An aspartate, set among small alanine side chains on a helix, is the most distinctive residue of the site examined here on killer suppression protein HigA from Acetobacteraceae. Further acidic residues, a proline and a leucine lie nearby.

The target sequence was: MEIAFRSKALRAVCLSGEDMDEQYGAEGAAALRGRLADMRAAECLGDVPLVTLLPSAADTAEASIEIGEGLRLVVKANHKRPPTLRDGNIDWPGVHRILIQRVESSDA

The starting design, a 94-residue minibinder, was: SALARLLRKVLSEMEREGEGIASPEKEEELARMSKRKRRRIAKFLLRRVRMLLEEAREKGKSEEEIEEILKDFFSQYEPYGRLYIRLMISVLEQ

Structure prediction before any mutation:
Amino acid sequence: MEIAFRSKALRAVCLSGEDMDEQYGAEGAAALRGRLADMRAAECLGDVPLVTLLPSAADTAEASIEIGEGLRLVVKANHKRPPTLRDGNIDWPGVHRILIQRVESSDA
Amino acid sequence: SALARLLRKVLSEMEREGEGIASPEKEEELARMSKRKRRRIAKFLLRRVRMLLEEAREKGKSEEEIEEILKDFFSQYEPYGRLYIRLMISVLEQ
């Protein structure tokens, strides 16, 4: 599926092996690279096996994706009209365009 | 068909290194999935494997290194990893 980044700086870090290793550690960077590659290969989020996605309570257009290694990926559905359920919530399994907002630590 | 032969080699290596055959419960779970769901999983795996192969060949990886890369990739999906390889082979050879 299609992946965009909030900023050029975030894109540069996520596409540079050395920058990503420095920012997130070797294990965190490897986990992030693997998850990004999985999402690129999938037609939509629902096709990525063993993914844990949690919609944001504060922003219904955002969700977090567990990466492991103490990291999670915060994304938006990058659709003008995102797939929606009957209750009006985003049908995240049907999302096929995402915007990477940031990478967060899962725990403080 | 060259891809199917590579996947069979990887599967044989994983079966030899594992604690034997994959769980009958997980095999039955996969068999109970709809045909549409199994095809979507296989399509995802095929795309992911092709990306790994393209990158490996661009970097000049040996055949042995490629086999190890694929083995590591499928191991992340255990206990389903070997079943996923069989599913891919099934789709490639239909």

Every structure and binding outcome described here was computed rather than measured.

At the start, the binder's third helix supplied most of the interface. Its Arg40, Lys43 and Arg48 formed salt bridges with the target's Asp47, Glu43 and Asp38, respectively. Binder Phe44, Arg47 and Met51 added packing, while Tyr77 on the fourth helix lay against target Pro49 and Leu50. Each mutant was compared with the parent sequence, meaning the best design up to that point. All replacements were in the binder.

## R40Y/M51Y

The change R40Y/M51Y made the predicted hold on the target far looser. Binder Arg40 had paired with target Asp47, and Met51 had rested on target Ala37, but the mutant could not be placed reliably. Lost charge or added bulk could have been responsible.

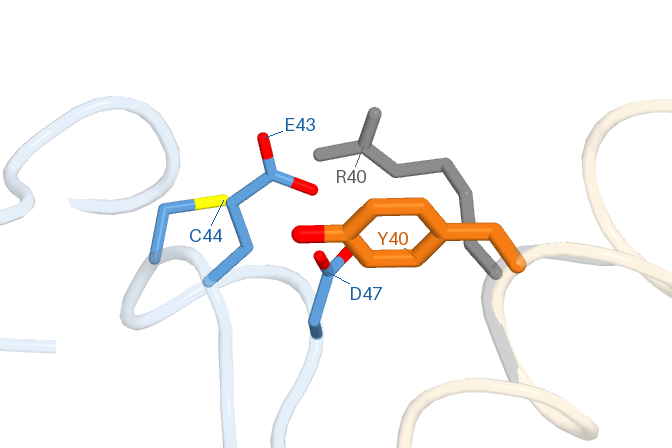
R40Y (old side chain gray, new orange) near target Glu43, Cys44 and Asp47 (blue), with the mutant laid onto the earlier pose. Each close-up shows one of several predicted models, with close polar atoms joined by dashes; the text counts only contacts that most of the models share.

## R40A/F73H

R40A/F73H amounted to a large loss for predicted binding, and no dependable complex emerged. Alanine could not reproduce the salt bridge to target Asp47. Binder Phe73 had only grazed target Asp38, but a polar histidine might have unsettled the binder's own packing, so the cause remained ambiguous.

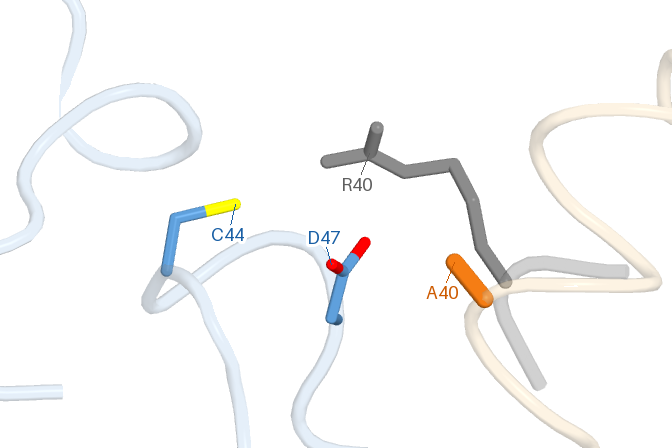
R40A beside target Cys44 and Asp47.

## M51G/Y80F

Next came M51G/Y80F, which worsened modelled binding. Glycine gave up the packing on target Ala37 and may have loosened the third helix, where Lys43 lost its salt bridge and Arg47 its packing on target Ala41. Phe80, in a binder loop, gained contact with target Leu50, and Tyr77 with Asp38, but these gains evidently did not compensate.

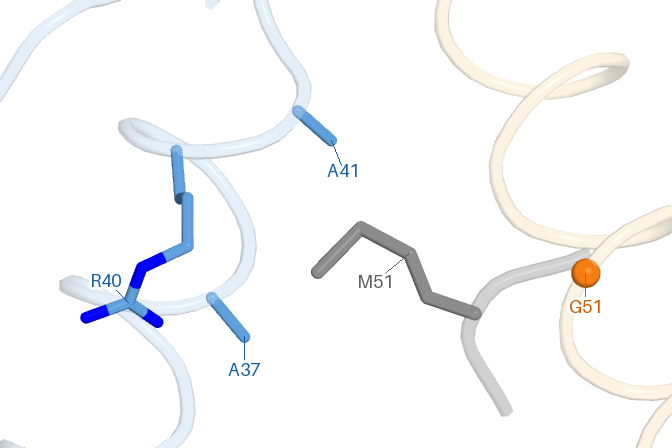
M51G near target Ala37, Arg40 and Ala41.

## R47Y/R48I

As a variant of the parent sequence, R47Y/R48I was predicted to be a far weaker binder. Both arginines had packed on target Ala41, and Arg48 had also covered Ala37 and paired with Asp38. The mutant had no trustworthy pose, plausibly because neither new side chain could complement an acidic surface.

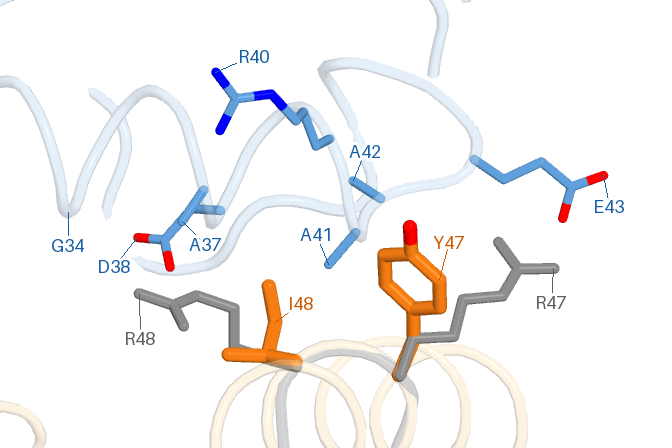
R47Y/R48I laid onto the earlier pose, near target Ala37, Asp38, Ala41 and Glu43.

## F44M/S75A

After F44M/S75A, the binder was expected to bind more tightly, and this mutant became the parent sequence. Met44 packed on target Asp38, Ala41, Ala42 and Pro49, just as phenylalanine had, while binder Met51 lost contact with Ala37. Position 75 made no lasting target contact in either form. Flexible methionine may have fitted better, or alanine may have stabilised the fourth helix; the two effects were not separated.

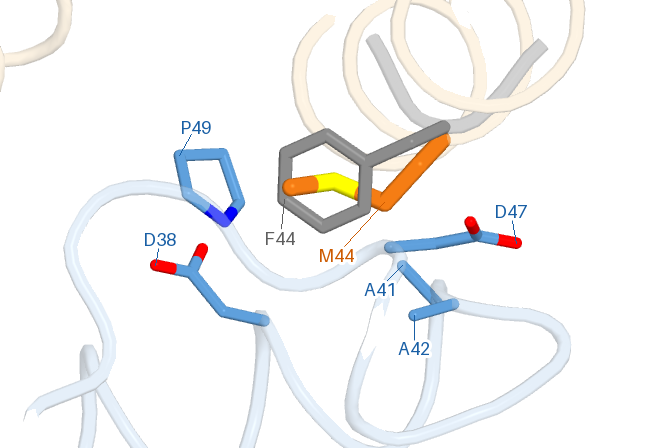
F44M among target Asp38, Ala41, Ala42, Asp47 and Pro49.

## Y84F

The change Y84F tightened the predicted hold and was carried forward. Both rings, on the binder's fifth helix, packed on target Pro49, so shedding the hydroxyl may have suited this nonpolar contact. Elsewhere, binder Arg48 gained a hydrogen bond to the backbone of target Gly34, and Gln76 gained one to target Arg35. Arg48 also came close to the like charge of Arg35.

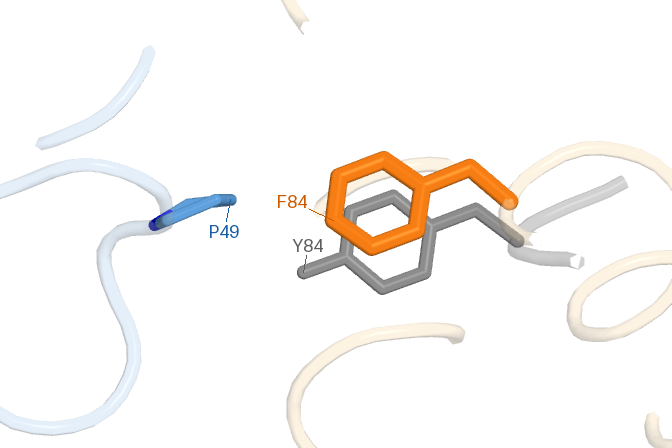
Y84F beside target Pro49.

## R47L

R47L represented a loss for computed binding. In the parent sequence, Arg47 packed on target Ala41, hydrogen-bonded to its backbone and formed a salt bridge with Glu43. Leucine kept only the packing, and the bond from binder Gln76 to target Arg35 also disappeared. The polar tip of the arginine therefore appeared to matter.

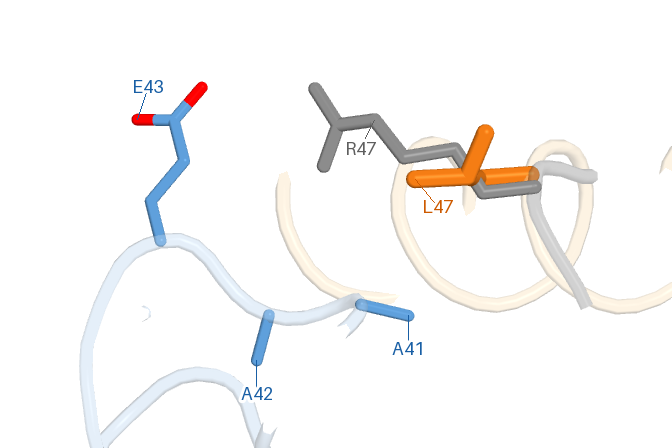
R47L near target Ala41, Ala42 and Glu43.

## R40K/Y77S

The following mutant, R40K/Y77S, greatly worsened predicted binding and left the pose uncertain. Lysine retained the charge facing target Asp47, though with less reach. Serine removed a ring that had packed on target Asp38, Pro49 and Leu50 and held its hydroxyl against Asp38. That was the more drastic chemical change, but its share of the loss was not isolated.

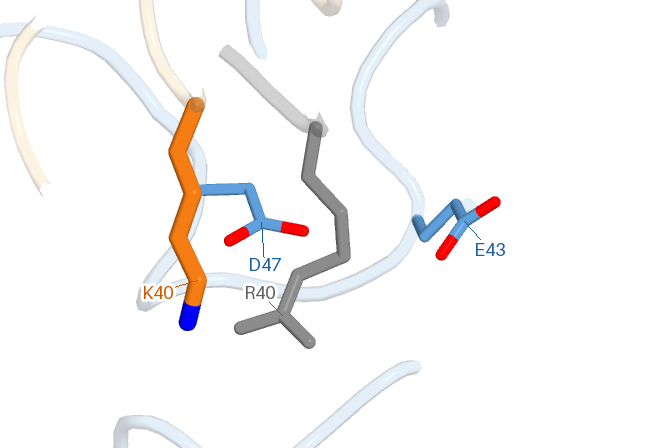
R40K near target Glu43 and Asp47.

## F84M

Relative to the parent sequence, F84M was a far weaker binder in the models. Methionine only brushed target Pro49, where phenylalanine had packed, and the hydrogen bonds to target Gly34 and Arg35 were lost. Since tyrosine had also packed here, a flat ring seemed to suit the proline better than a flexible chain.

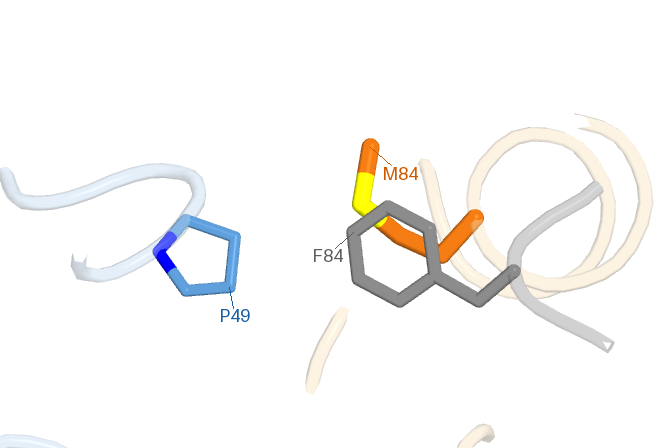
F84M beside target Pro49.

## R48V

After R48V, binding was expected to be far looser, and no reliable complex was obtained. Arg48 had lain across target Ala37 and Ala41, bonded to the Gly34 backbone and paired with Asp38. Short, uncharged valine could supply neither polar interaction, which probably explained why this replacement alone was so costly.

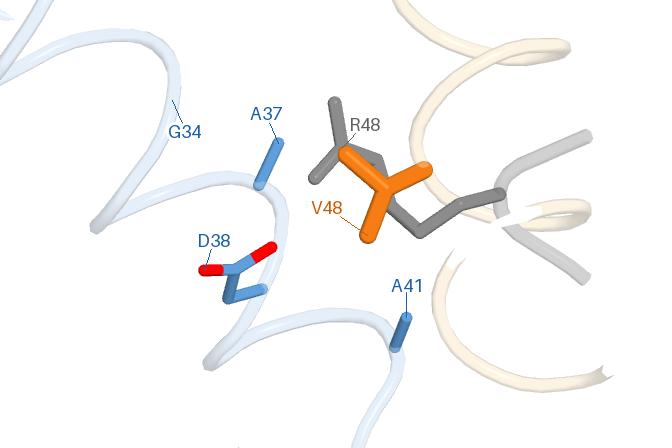
R48V near target Gly34, Ala37, Asp38 and Ala41.

## M44R

The change M44R left the predicted hold far looser, with no well-defined pose. Methionine had nestled among target Asp38, Ala41, Ala42 and Pro49, as phenylalanine had before it. Despite the neighbouring acid, this spot seemed to require a nonpolar occupant, perhaps because arginine's charge was expensive to bury.

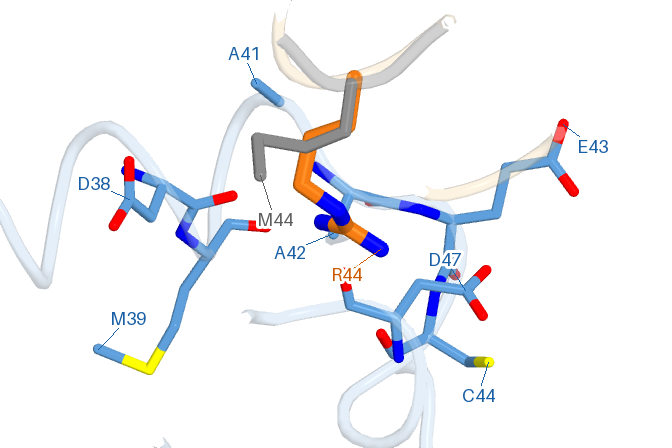
M44R laid onto the earlier pose, near target Asp38, Ala41, Ala42 and Asp47.

## R48I/Y77I

R48I/Y77I proved a large loss for modelled binding. Binder Arg48 and Tyr77 had both made polar contacts with target Asp38, which isoleucine could not offer, and the mutant had no credible placement. Given the outcome of R48V, losing the arginine might have been sufficient.

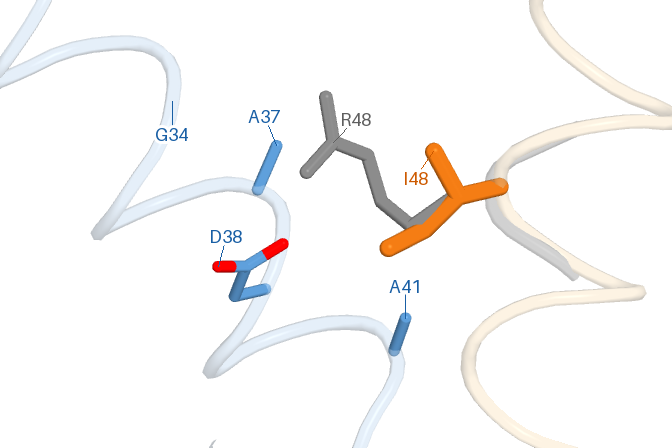
R48I laid onto the earlier pose, near target Gly34, Ala37, Asp38 and Ala41.

## E78I

Then came E78I, which left predicted binding essentially alone and was not retained. Glu78, in a binder loop, had only skimmed target Leu50. Isoleucine made no persistent contact, so its nonpolar surface apparently went unused.

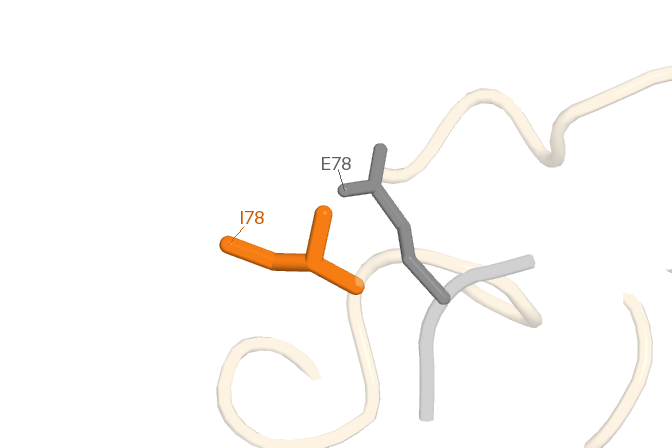
E78I, with no target residue close enough to be drawn.

## R48K

As a variant of the parent sequence, R48K was computed to be a weaker binder. Lysine preserved the salt bridge with target Asp38 and the packing on Ala37 and Ala41, but lost the hydrogen bond to Gly34. Binder Arg47 also lost its packing on Ala41, while Pro79 gained contact with target Leu50. Charge apparently preserved the pose, as valine had not, while arginine's broader hydrogen-bonding head added something more.

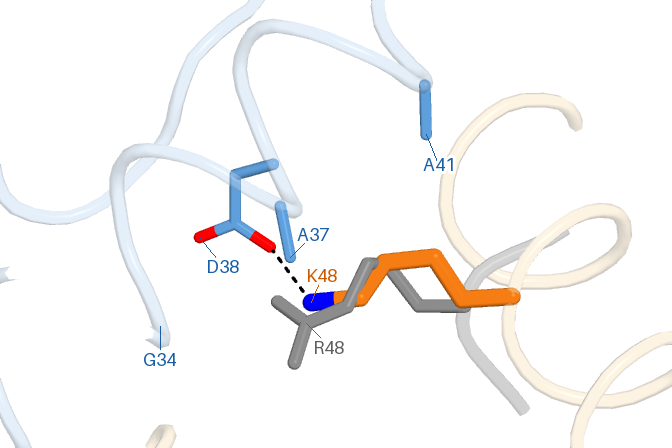
R48K near target Gly34, Ala37, Asp38 and Ala41.

## E78N

After E78N, the binder was expected to bind more loosely. The marginal contact with target Leu50 vanished, as did the hydrogen bond from binder Gln76 to target Arg35. Isoleucine had lost the same Leu50 contact without penalty, so an indirect effect of asparagine on the loop seemed more likely.

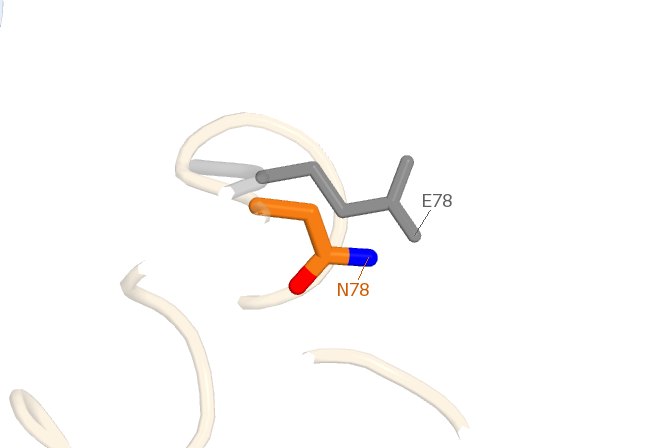
E78N, with no target residue near enough to appear.

## E78K

The change E78K made the predicted hold neither appreciably tighter nor looser, and the parent sequence stood. Lysine did not engage the target, even at Leu50. Tolerance of this reversal suggested that charge mattered little at binder position 78.

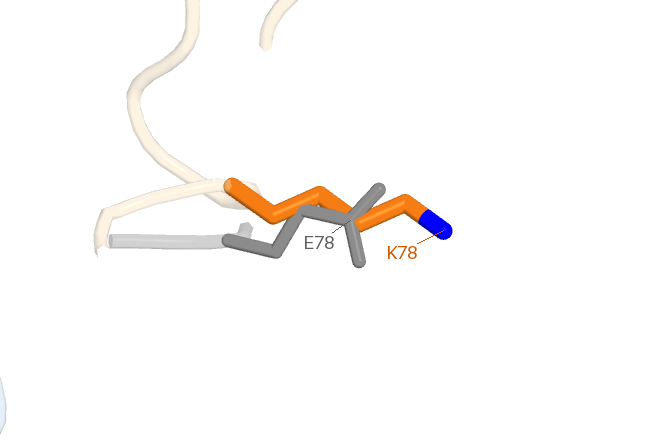
E78K, with no target residue within drawing range.

## K43R

K43R was a gain for predicted binding and entered the parent sequence. By this stage binder Lys43 had no stable target contact, and arginine only lightly touched target Glu43. Its longer reach towards that acid may have helped, but so faint a contact did not fully explain the result.

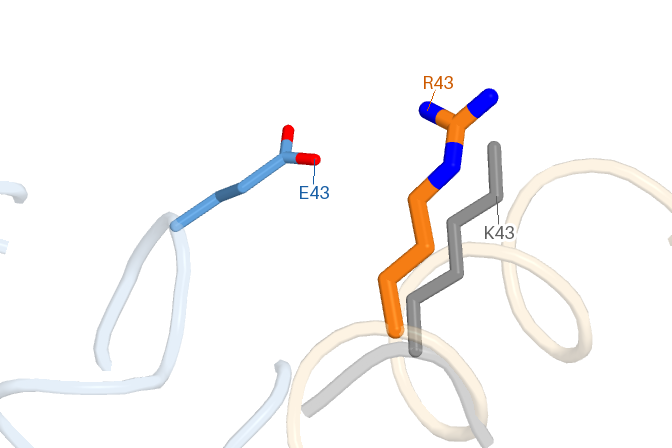
K43R near target Glu43.

## S12E

The replacement S12E left modelled binding much as it was and was not kept. Neither serine nor glutamate at this position on the binder's first helix made sustained contact with the target, so the added charge presumably had little to act on.

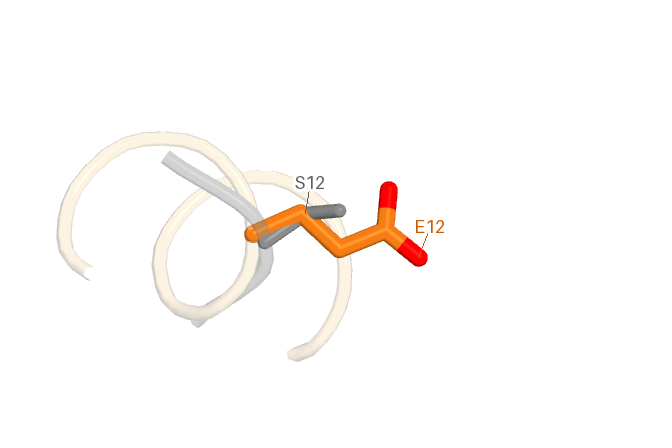
S12E, with no target residue close enough to be shown.

## L3T

Compared with the parent sequence, L3T was predicted to be about equally effective, and it was not adopted. This position also lay on the first helix, and neither leucine nor the smaller, more polar threonine engaged the target.

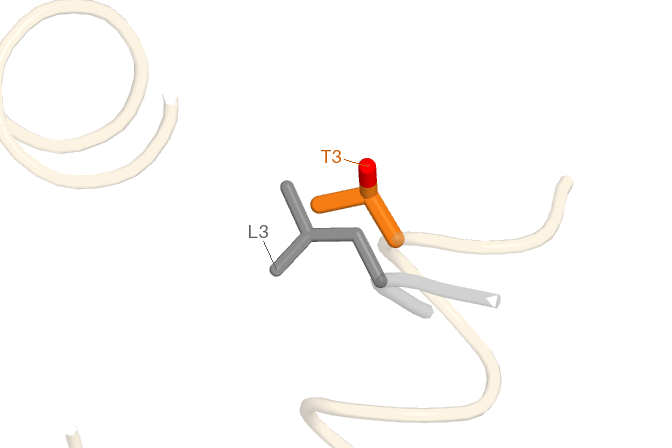
L3T, with no target residue near enough to be drawn.

## The resulting design and the site's preferences

The best design overall carried K43R/F44M/S75A/Y84F. It was predicted to bind far better than the starting design, and its interface was modelled with confidence.

Its sequence was: SALARLLRKVLSEMEREGEGIASPEKEEELARMSKRKRRRIARMLLRRVRMLLEEAREKGKSEEEIEEILKDFFAQYEPYGRLFIRLMISVLEQ

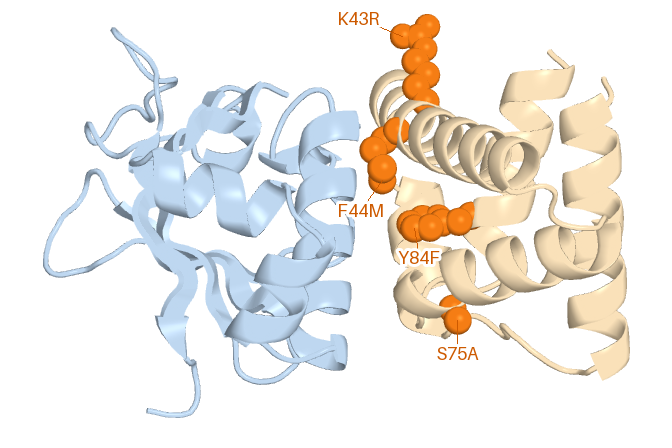
The whole final complex, with the target pale blue, the binder pale orange and side chains that differ from the start as orange spheres.

The predictions favored a nonpolar centre bordered by arginines. Binder position 44 needed a hydrophobic side chain against target Asp38, Ala41, Ala42 and Pro49, and methionine served in the best design. Position 84 favored an aromatic ring on Pro49, with phenylalanine ahead of tyrosine. Arginine was preferred at 48, where it paired with Asp38 and bonded to the Gly34 backbone, at 47, where it bonded to the Ala41 backbone, and at 43, near Glu43.

Binder Arg40, paired with target Asp47, and Tyr77, spanning Asp38, Pro49 and Leu50, also appeared worth keeping, although neither was replaced alone. Binder Lys37 bonded to the backbone of target Gly46, and Tyr80 packed on Leu50. Positions 3 and 12 tolerated the replacements tried, and position 78 accepted isoleucine or lysine but not asparagine. The predictions argued against burying a charge at 44, removing the ring at 84, or exchanging the arginines that faced the target's acids for uncharged side chains.